# Substitutions in a nanobody against a Prochlorococcus DUF1499 protein

The target is a DUF1499 domain-containing protein from Prochlorococcus: MALDSSGNLSDCLIKTNCIRVEWSFSNLNESFDALVNIASSLPRVTKIESNQNYWHGVVRSFVFRFPDDLEILKIPSKKIIQVKSASRIGVGDLGVNQKRIKDLYSELQKSI

The starting binder is a nanobody (VHH) of 123 residues: QVQLVETGGGLVQPGGSLRLSCTASGFDFEFNNMYWVRQAPGKGLEWLSEIRWHDDSTSYADSVKGRFTISRDNAKNTLYLQMNSLQPDDTAVYFCAKAPAGDVSGLEGINYWGQGTQVTVSS

Structure prediction before any mutation:
């Protein structure tokens, strides 16, 4: 879990293979739990760490099994959830991290 | 650092048109909901329009529906407001704003604002 000094997920080092977003919800706990359930159900995901405010998994592509870190952080004081999807290797990601973030948001909207 | 900079304001005659631009930096522009809001002299903030990040769907306040069009260019990190059929009541400072996605909407969801650009509609 790589939090910065302000308690946020660390910023993306390489913008072409990393996305970090913030989402705001009125029922933060329900939204976080639903998002974690969705993320945990992704194909080829391995959980690394989980607690009441944080979840981290590694998602691997089907063909080449390239590892992407997916992190979800609940920040109750700001009523936000931060989500970061970042490739571990290379300088590009063929849009995979961006698509993952969009798909997670769409699935979350359906479940809450 | 989040920055939102509005340009394109000015003086225009009734019935005229203006296009406002808002250049964004310091955040992932295409992953944020973007807004136009105005404040007329001596009045409160009036929400005008929203464009949503994931599908570019738009919505408008009744006061501007049919006359104003929100759009954006993610490659240029720029938000636009095309304003047609302007009337004196449209005189205001116009602000670009952003909010995280989610179920907190309207003015209460906005977490960053631009400095504003003045639009004056007068003969």
């Amino acid at each position: 879990m790589a939090l910065d000094s302000s308690g946020n997920l660390s910023d993306c080092l390489i913008k072409t293979n990393c996305i970090r977003v913030e989402w705001s919800f009125s029922n933060l706990n329900e939204s976080f739990d639903a998002l974690v359930n969705i993320a945990s159900s992704l194909p080829r995901v391995t959980k690394i760490e989980s607690n009441q405010n944080y979840w981290h998994g590694v998602v691997r592509s089907f063909v080449f099994r390239f590892p992407d870190d997916l992190e979800i952080l609940k920040i109750p004081s700001k009523k936000i959830i931060q989500v970061k999807s970042a490739s571990r290797i290379g300088v590009g990601d063929l849009g995979v991290n961006q698509k993952r973030i969009k798909d997670l948001y769409s699935e979350l909207q359906k479940s809450i | 650092q989040v920055q939102l900079v509005e340009t394109g304001g000015g003086l225009v005659q009734p019935g005229g048109s203006l296009r406002l631009s808002c250049t964004a930096s310091g955040f992932d522009f295409e992953f944020n909901n973007m807004y136009w809001v105005r404040q007329a002299p001596g009045k409160g903030l009036e929400w005008l329009s929203e464009i949503r990040w994931h599908d570019d769907s738009t919505s408008y306040a009744d006061s501007v529906k049919g006359r104003f069009t929100i759009s954006r260019d993610n490659a240029k990190n720029t938000l636009y407001l095309q304003m047609n059929s302007l009337q004196p009541d449209d005189t205001a400072v116009y602000f670009c704003a952003k909010a995280p996605a989610g179920d907190v909407s309207g003015l209460e969801g906005i977490n960053y604002w631009g400095q504003g650009t003045q639009v004056t509609v007068s003969s």

The site combines a target strand, from I19 to F25 and followed by loop residue S26, with a helix bearing Q98, I101, K102 and Y105. The binder's CDR3 lies along the strand, F31 in its CDR1 bridges strand and helix, and W53 and H54 in its CDR2 rest against the helix.

Numbering is sequential along each chain and follows no antibody scheme. Every structure and binding effect here is computed rather than observed. Each step is compared with the working design, the best variant up to that point.

## Step 1: A101->G

Binder A101, in CDR3, makes a backbone hydrogen bond with target S24 and leans on Y105. For the A101->G variant, we'd expect binding to be much stronger than the starting binder's, and it becomes the working design.

G101 pairs with the backbone of target E22 as well as S24, and binder E30 gains a salt bridge to target K102. Removing the methyl group probably lets the loop settle closer to the strand.

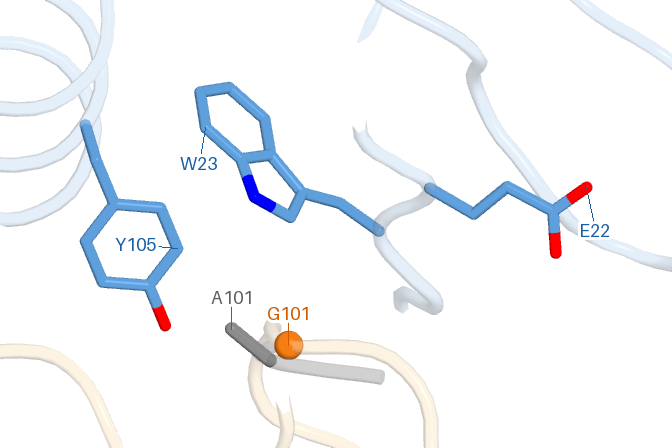
A101->G, with the old side chain in gray, the new residue in orange, and target E22, W23 and Y105 in blue. The close-ups each come from a single predicted structure, whose polar contacts are dashed; a bond that most other predictions lack is treated as absent in the text.

## Step 2: E30->K and G102->L

Binder E30 holds that salt bridge, and the backbone of binder G102 hydrogen-bonds to target Y105. Put simply, E30->K with G102->L is predicted to make this binder stick far less tightly, so neither is kept.

The variant cannot be placed reliably on the target. Lysine may repel target K102 and leucine may crowd the loop, but their effects cannot be separated.

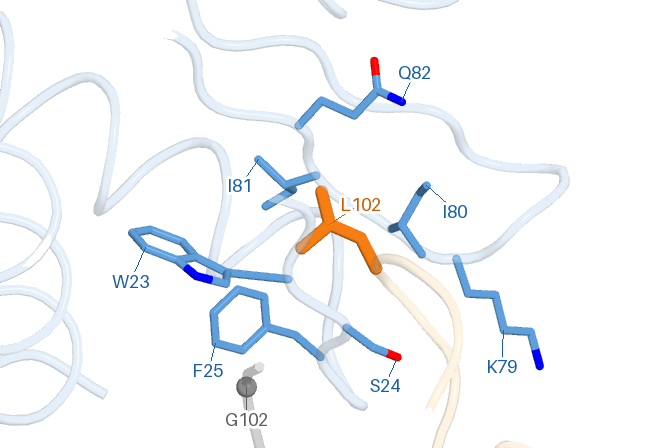
G102->L, overlaid on the working design's pose, near target W23, S24, F25 and I80.

## Step 3: W53->Y and D103->G

Binder W53 contacts target W23, K102 and Y105, while binder D103 touches target F25 and bonds to the backbones of S24 and S26. With W53->Y and D103->G, the binder is expected to bind much less strongly. The working design stands.

No dependable binding geometry emerges. The smaller ring may cover the helix less well, and another glycine may leave CDR3 too flexible.

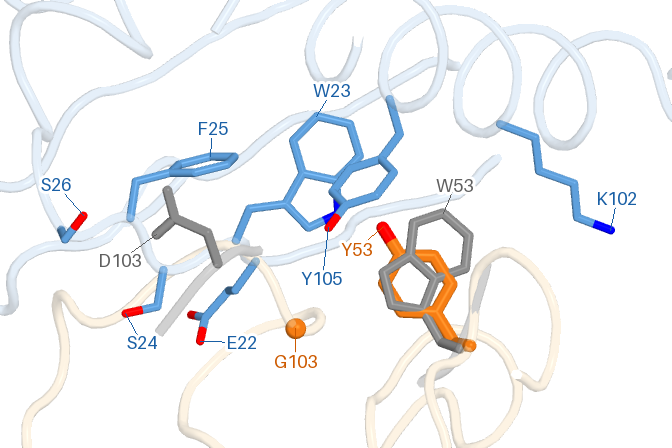
W53->Y and D103->G, overlaid on the working design's pose, with target W23, S24, F25, K102 and Y105.

## Step 4: P100->F and D103->L

Binder P100 lies against target E22, W23 and S24, and binder D103 against S24 through S26. The binder is changed by P100->F and D103->L. What follows is a large predicted impairment of binding, and both are dropped.

The modelled complex is too uncertain to show why. Phenylalanine might be too bulky beside the strand, and leucine lacks aspartate's hydrogen-bonding side chain.

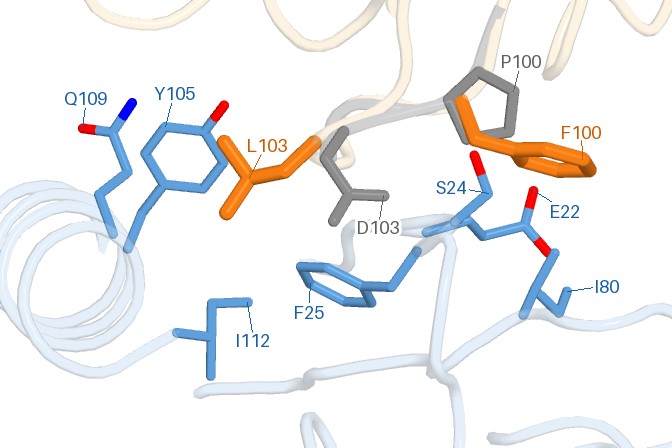
P100->F and D103->L with target E22, S24, F25, I80 and Y105.

## Step 5: D28->Y and G101->A

Binder D28, in CDR1, only grazes target I19 and R20, while binder G101 pairs with target E22 and S24. For the variant with D28->Y and G101->A, we'd expect binding to be much weaker than the working design's, so it is set aside.

Y28 touches target I19 and bonds to the backbone of C18. A101 contacts target W23 and Y105 but loses the E22 bond, and binder W53 loses contact with W23. Since this reverses step 1, alanine is the likelier cause.

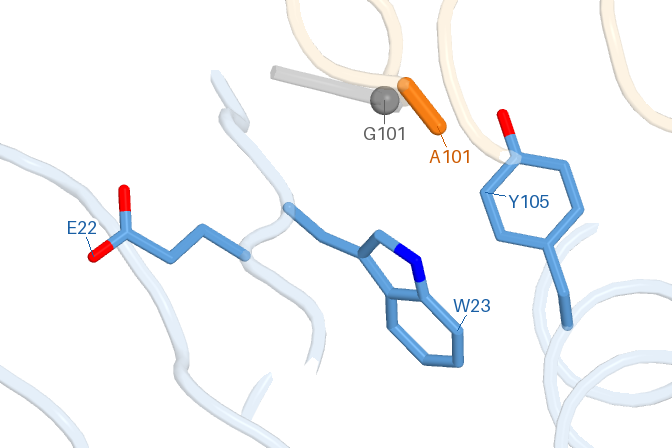
G101->A beside target E22, W23 and Y105.

## Step 6: D103->K and V104->W

Binder D103 bonds to target S24 and S26, and its neighbor V104 rests on target S24 and F25. Put simply, D103->K with V104->W makes the predicted grip on the target far looser. Neither is carried forward.

There is no trustworthy pose to inspect. The reversed charge, the large indole ring, or both may fit poorly at the end of the strand.

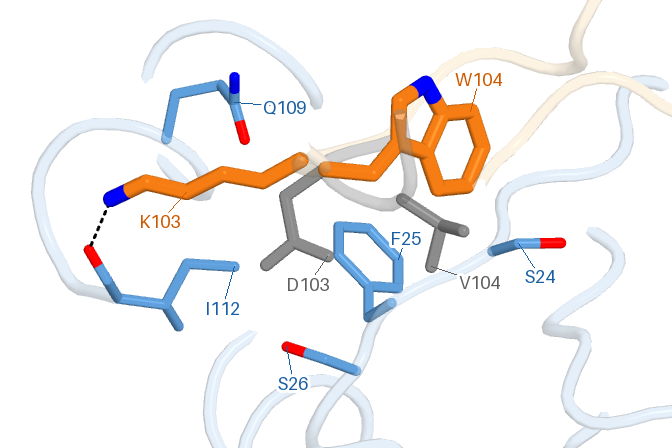
D103->K and V104->W with target S24, F25 and S26.

## Step 7: G102->T

Binder G102 reaches target Y105 through a backbone hydrogen bond. If the binder is edited by G102->T alone, it is predicted to bind much less strongly, so glycine stays.

This single substitution is enough to leave the binder without a well-defined position. The loop probably has no room for threonine's branched side chain, or needs backbone angles that glycine adopts more easily.

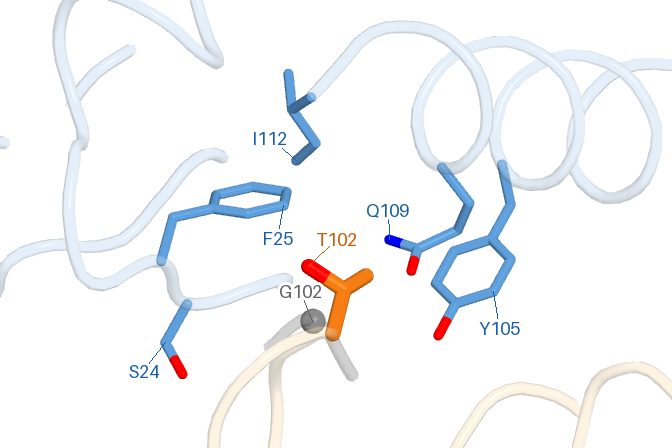
G102->T with target S24, F25, Y105 and Q109.

## Step 8: G102->F

The same glycine, with its bond to target Y105, is changed by G102->F. What follows for computed binding is severe impairment, and the working design is unchanged.

Placement is again uncertain. A phenyl ring could in principle stack with target F25 or Y105, yet it fares like threonine, suggesting that space or backbone shape matters more here than side-chain chemistry.

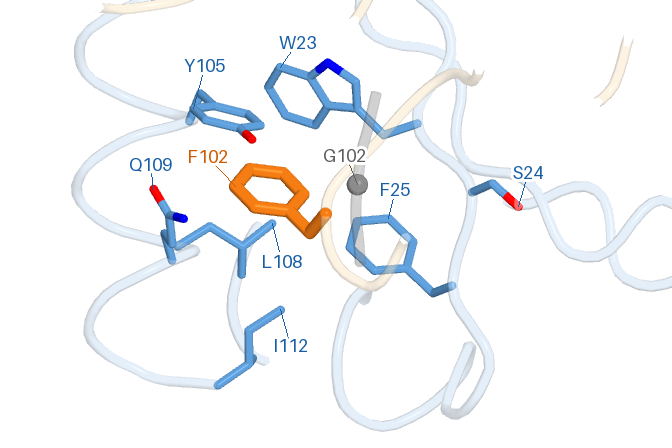
G102->F among target W23, F25, Y105 and L108.

## Step 9: F31->L and D103->T

Binder F31 spans target I19 and V21 on the strand and Q98, I101 and K102 on the helix. Binder D103 engages target S24 through S26. With F31->L and D103->T, we'd expect much weaker binding, and the pair is not kept.

L31 retains only the strand contacts, and binder E30 loses its salt bridge. T103 holds target S24 and F25 but lacks the S26 bond. Leucine's failure to reach the helix looks like the larger cost, though this step cannot establish that.

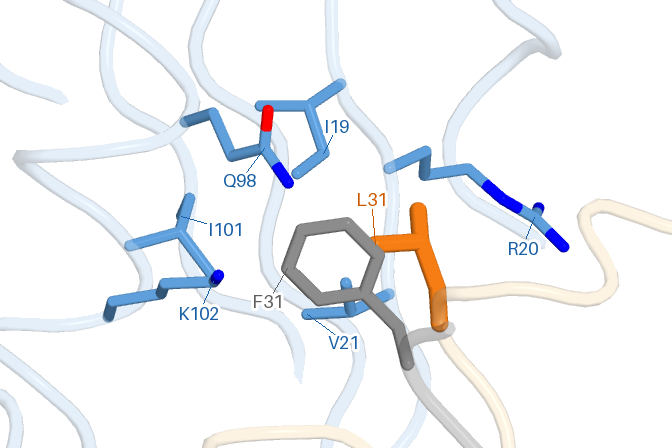
F31->L with target I19, V21, Q98, I101 and K102.

## Step 10: A99->G and V104->I

In CDR3, binder A99 has no lasting contact with the target, while V104 touches target S24 and F25. Put simply, A99->G with V104->I is predicted to make the binder stick more tightly. Both enter the working design.

I104 also reaches target S26, and binder D28 now rests on target I19. G99 still makes no persistent contact. Isoleucine's extra carbon plausibly improves packing, though glycine could contribute by relaxing the loop.

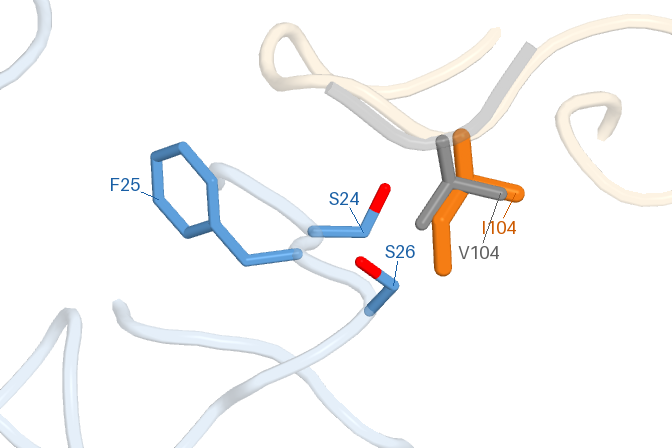
V104->I against target S24, F25 and S26.

## Step 11: D28->L and P100->N

Binder D28 sits on target I19, and binder P100 lies along target E22, W23 and S24. If the binder receives D28->L and P100->N, it is expected to bind more strongly. This becomes the working design.

L28 keeps the I19 contact, now with a matching nonpolar side chain. N100 keeps proline's contacts and adds hydrogen bonding to target S24, including its backbone. Binder G101 trades its S24 bond for one to target Y105, which binder G102 releases. Unlike proline, asparagine can donate hydrogen bonds, which probably suits the strand, but either substitution could account for the gain.

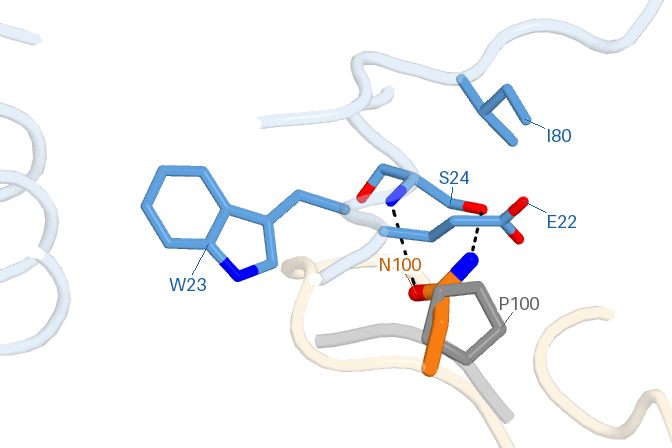
P100->N with target E22, W23, S24 and I80.

## Step 12: D103->T

Binder D103 still touches target F25 and bonds to the backbones of S24 and S26. The binder is changed by D103->T. What follows for predicted binding is essentially no net effect, and the working design keeps aspartate.

T103 loses the S26 bond but preserves the rest, so that bond appears dispensable. This also points to F31->L as the main liability in step 9, although the surrounding sequence has since changed.

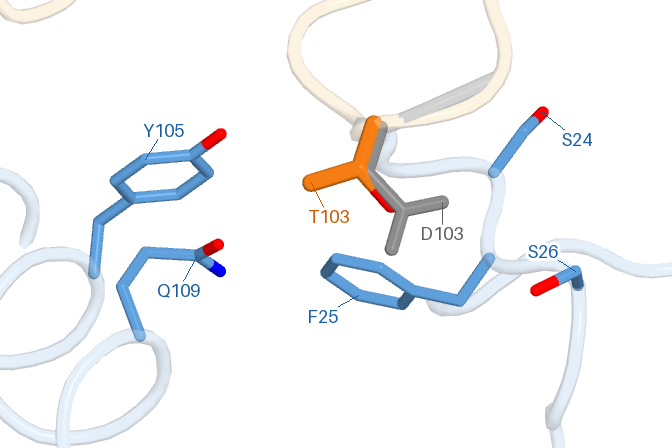
D103->T with target S24, F25, S26 and Y105.

## Step 13: W53->V and G102->A

Binder W53 covers target W23, K102 and Y105, while binder G102 now only brushes the strand and Y105. For the variant with W53->V and G102->A, we'd expect far weaker binding than the working design's, so both are discarded.

The prediction settles on no clear arrangement. Valine probably cannot span tryptophan's surface, and steps 7 and 8 make any side chain at binder position 102 suspect.

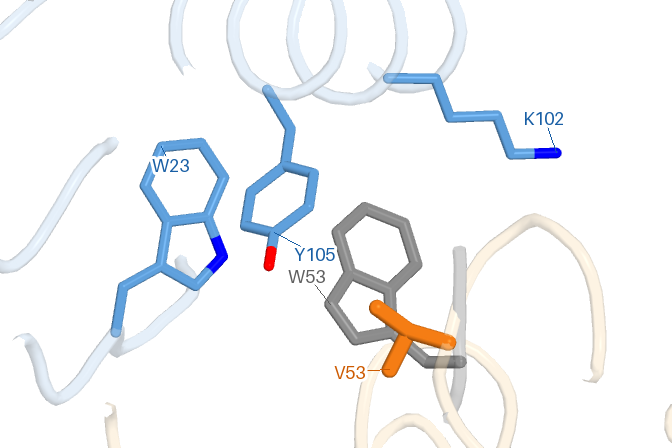
W53->V, overlaid on the working design's pose, with target W23, K102 and Y105.

## Step 14: F31->R

Binder F31 nestles among target I19, V21, Q98, I101 and K102. Put simply, F31->R is predicted to make this binder stick much less tightly, and phenylalanine stays.

No reliable complex is obtained. Arginine would bring a positive charge into a largely hydrophobic patch beside target K102, so the cost of shedding water and charge repulsion are both plausible causes.

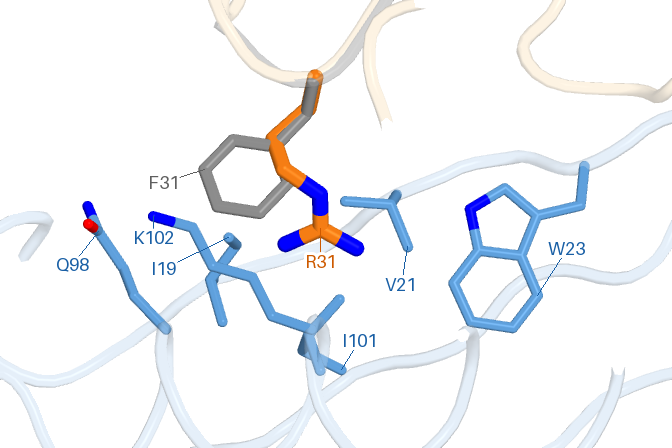
F31->R, overlaid on the working design's pose, with target I19, V21, I101 and K102.

## Step 15: N100->L and D103->Y

Binder N100 contacts target E22 and W23 and hydrogen-bonds to S24, while binder D103 engages S24 through S26. If edited by N100->L and D103->Y, the binder is expected to bind far less strongly. The working design remains.

L100 touches target E22 and S24 but loses W23 and the hydrogen bonding. Y103 keeps only its backbone pairing with S24, and binder I104 loses target S26. Either substitution could be loosening the hold on the strand.

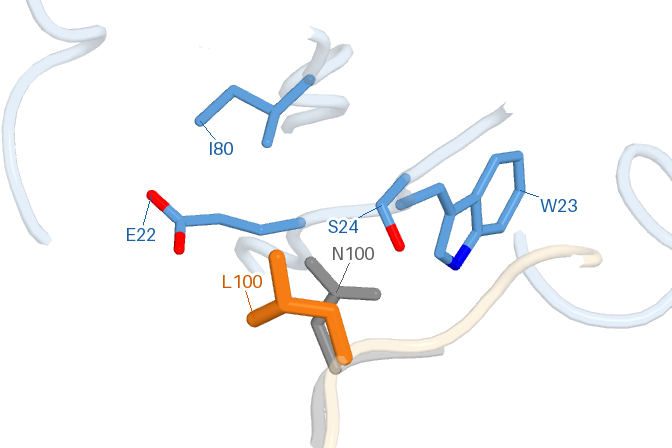
N100->L with target E22, W23, S24 and I80.

## Step 16: W53->D and I104->M

Binder W53 lies on target W23, K102 and Y105, and binder I104 on target S24, F25 and S26. The binder is changed by W53->D and I104->M. A large drop in computed binding follows, and neither is retained.

D53 reaches only target Y105, and M104 loses F25. Hydrogen bonds shift too: binder N100 loses the S24 backbone and its packing there, G101 switches from Y105 to S24, G102 regains Y105, and D103 adds a bond to S26. These gains apparently cannot offset the lost nonpolar packing.

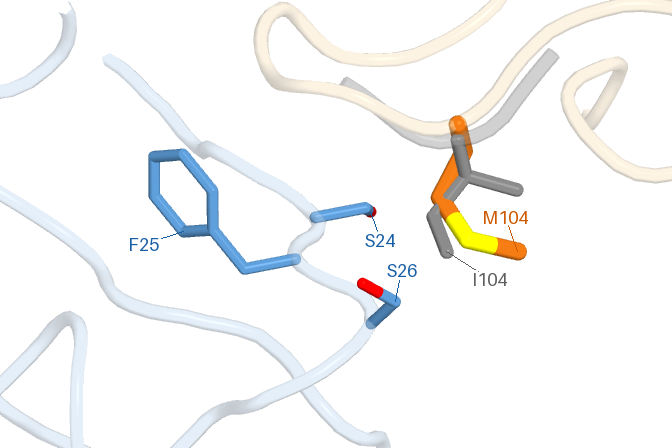
I104->M against target S24, F25 and S26.

## Step 17: F31->Y and G102->L

Binder F31 fills the patch around target I19, V21 and I101, and binder G102 skims the strand and Y105. For the variant with F31->Y and G102->L, we'd expect much weaker binding, so the working design is kept.

Its position on the target is unresolved. Losing G102 could explain this by itself, leaving open whether the patch accepts tyrosine's hydroxyl.

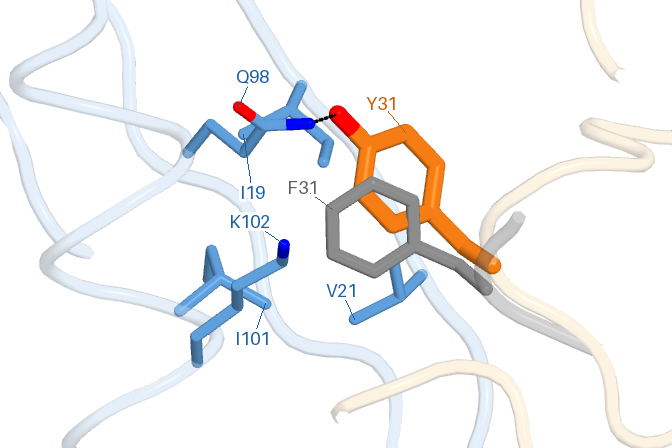
F31->Y with target I19, V21, Q98, I101 and K102.

## Step 18: N100->T and D103->Y

Binder N100 and D103 both hydrogen-bond to target S24 and together cover E22 through S26. Put simply, N100->T with D103->Y is predicted to leave the binder sticking about as before. The working design does not change.

T100 contacts target W23 and bonds to the S24 backbone, while Y103 keeps only its backbone pairing. Binder W53 loses target W23, and G101 its bond to Y105. This variant differs from step 15's only at position 100, so threonine is strongly favored over leucine there, probably because it is small and preserves hydrogen bonding to S24.

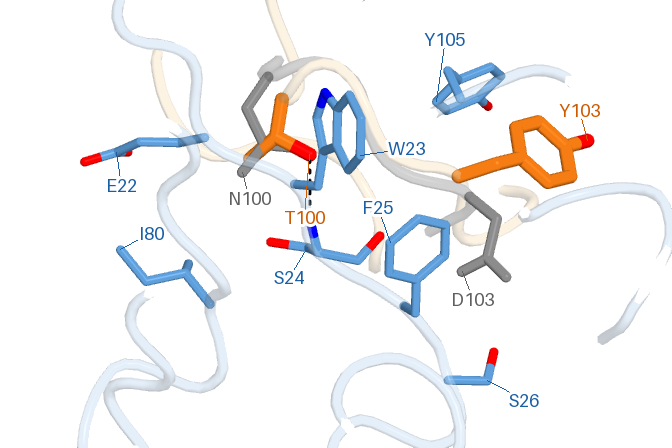
N100->T and D103->Y with target E22, W23, S24, F25 and S26.

## Step 19: G101->A and G102->R

The backbone of binder G101 bonds to target E22 and Y105, while G102 makes only glancing contact. With G101->A and G102->R, the binder is expected to bind much less strongly, and neither is adopted.

No convincing pose is found. Both substitutions add side chains where the loop seems to need a close approach to the strand.

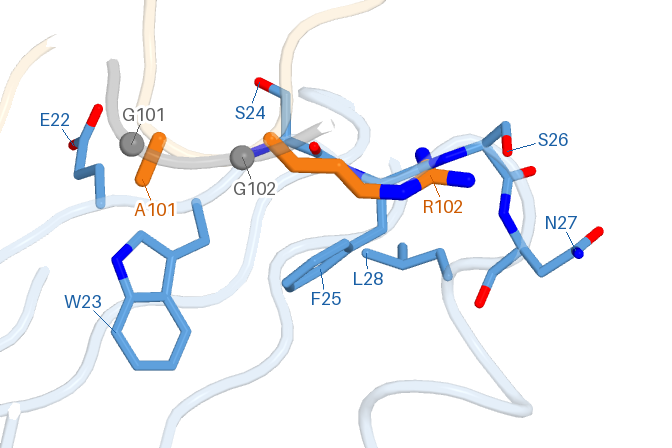
G101->A and G102->R, overlaid on the working design's pose, with target E22, W23, S24 and F25.

## The final design

The best design overall is the working design from step 11, which carries D28->L, A99->G, P100->N, A101->G and V104->I. It is predicted to bind far more strongly than the start, and its interface is modelled with confidence.

Its sequence is: QVQLVETGGGLVQPGGSLRLSCTASGFLFEFNNMYWVRQAPGKGLEWLSEIRWHDDSTSYADSVKGRFTISRDNAKNTLYLQMNSLQPDDTAVYFCAKGNGGDISGLEGINYWGQGTQVTVSS

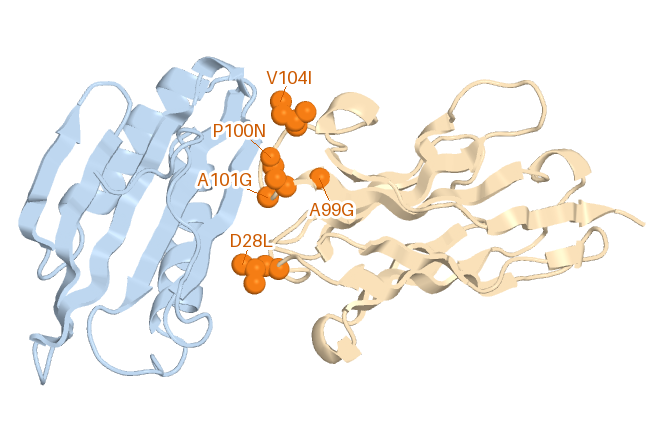
The whole final complex, with the target in pale blue, the binder in pale orange, and side chains that differ from the start as orange spheres.

## What this target wants from a binder

The predictions favor a CDR3 that pairs backbone to backbone with target E22 and S24. Glycine at binder positions 101 and 102 is supported by single substitutions. Position 100 favors a small polar residue, such as asparagine or threonine, that bonds to target S24. Position 103 is more permissive, since aspartate, threonine and tyrosine all keep its backbone pairing. Isoleucine at 104, glycine at 99 and leucine at 28 belong to favored variants, though none is tested alone.

Beyond CDR3, the predictions favor broad aromatic side chains: binder F31 between target I19, V21 and the helix, and binder W53 across target W23, K102 and Y105. They also place an acidic residue, binder E30, opposite target K102. The cases for W53 and E30 rest on their contacts and on paired substitutions.

The changes to avoid, by these predictions, are side chains at binder positions 101 and 102, a bulky nonpolar residue at 100, a positive charge at 31, and probably smaller replacements for the rings at 31 and 53.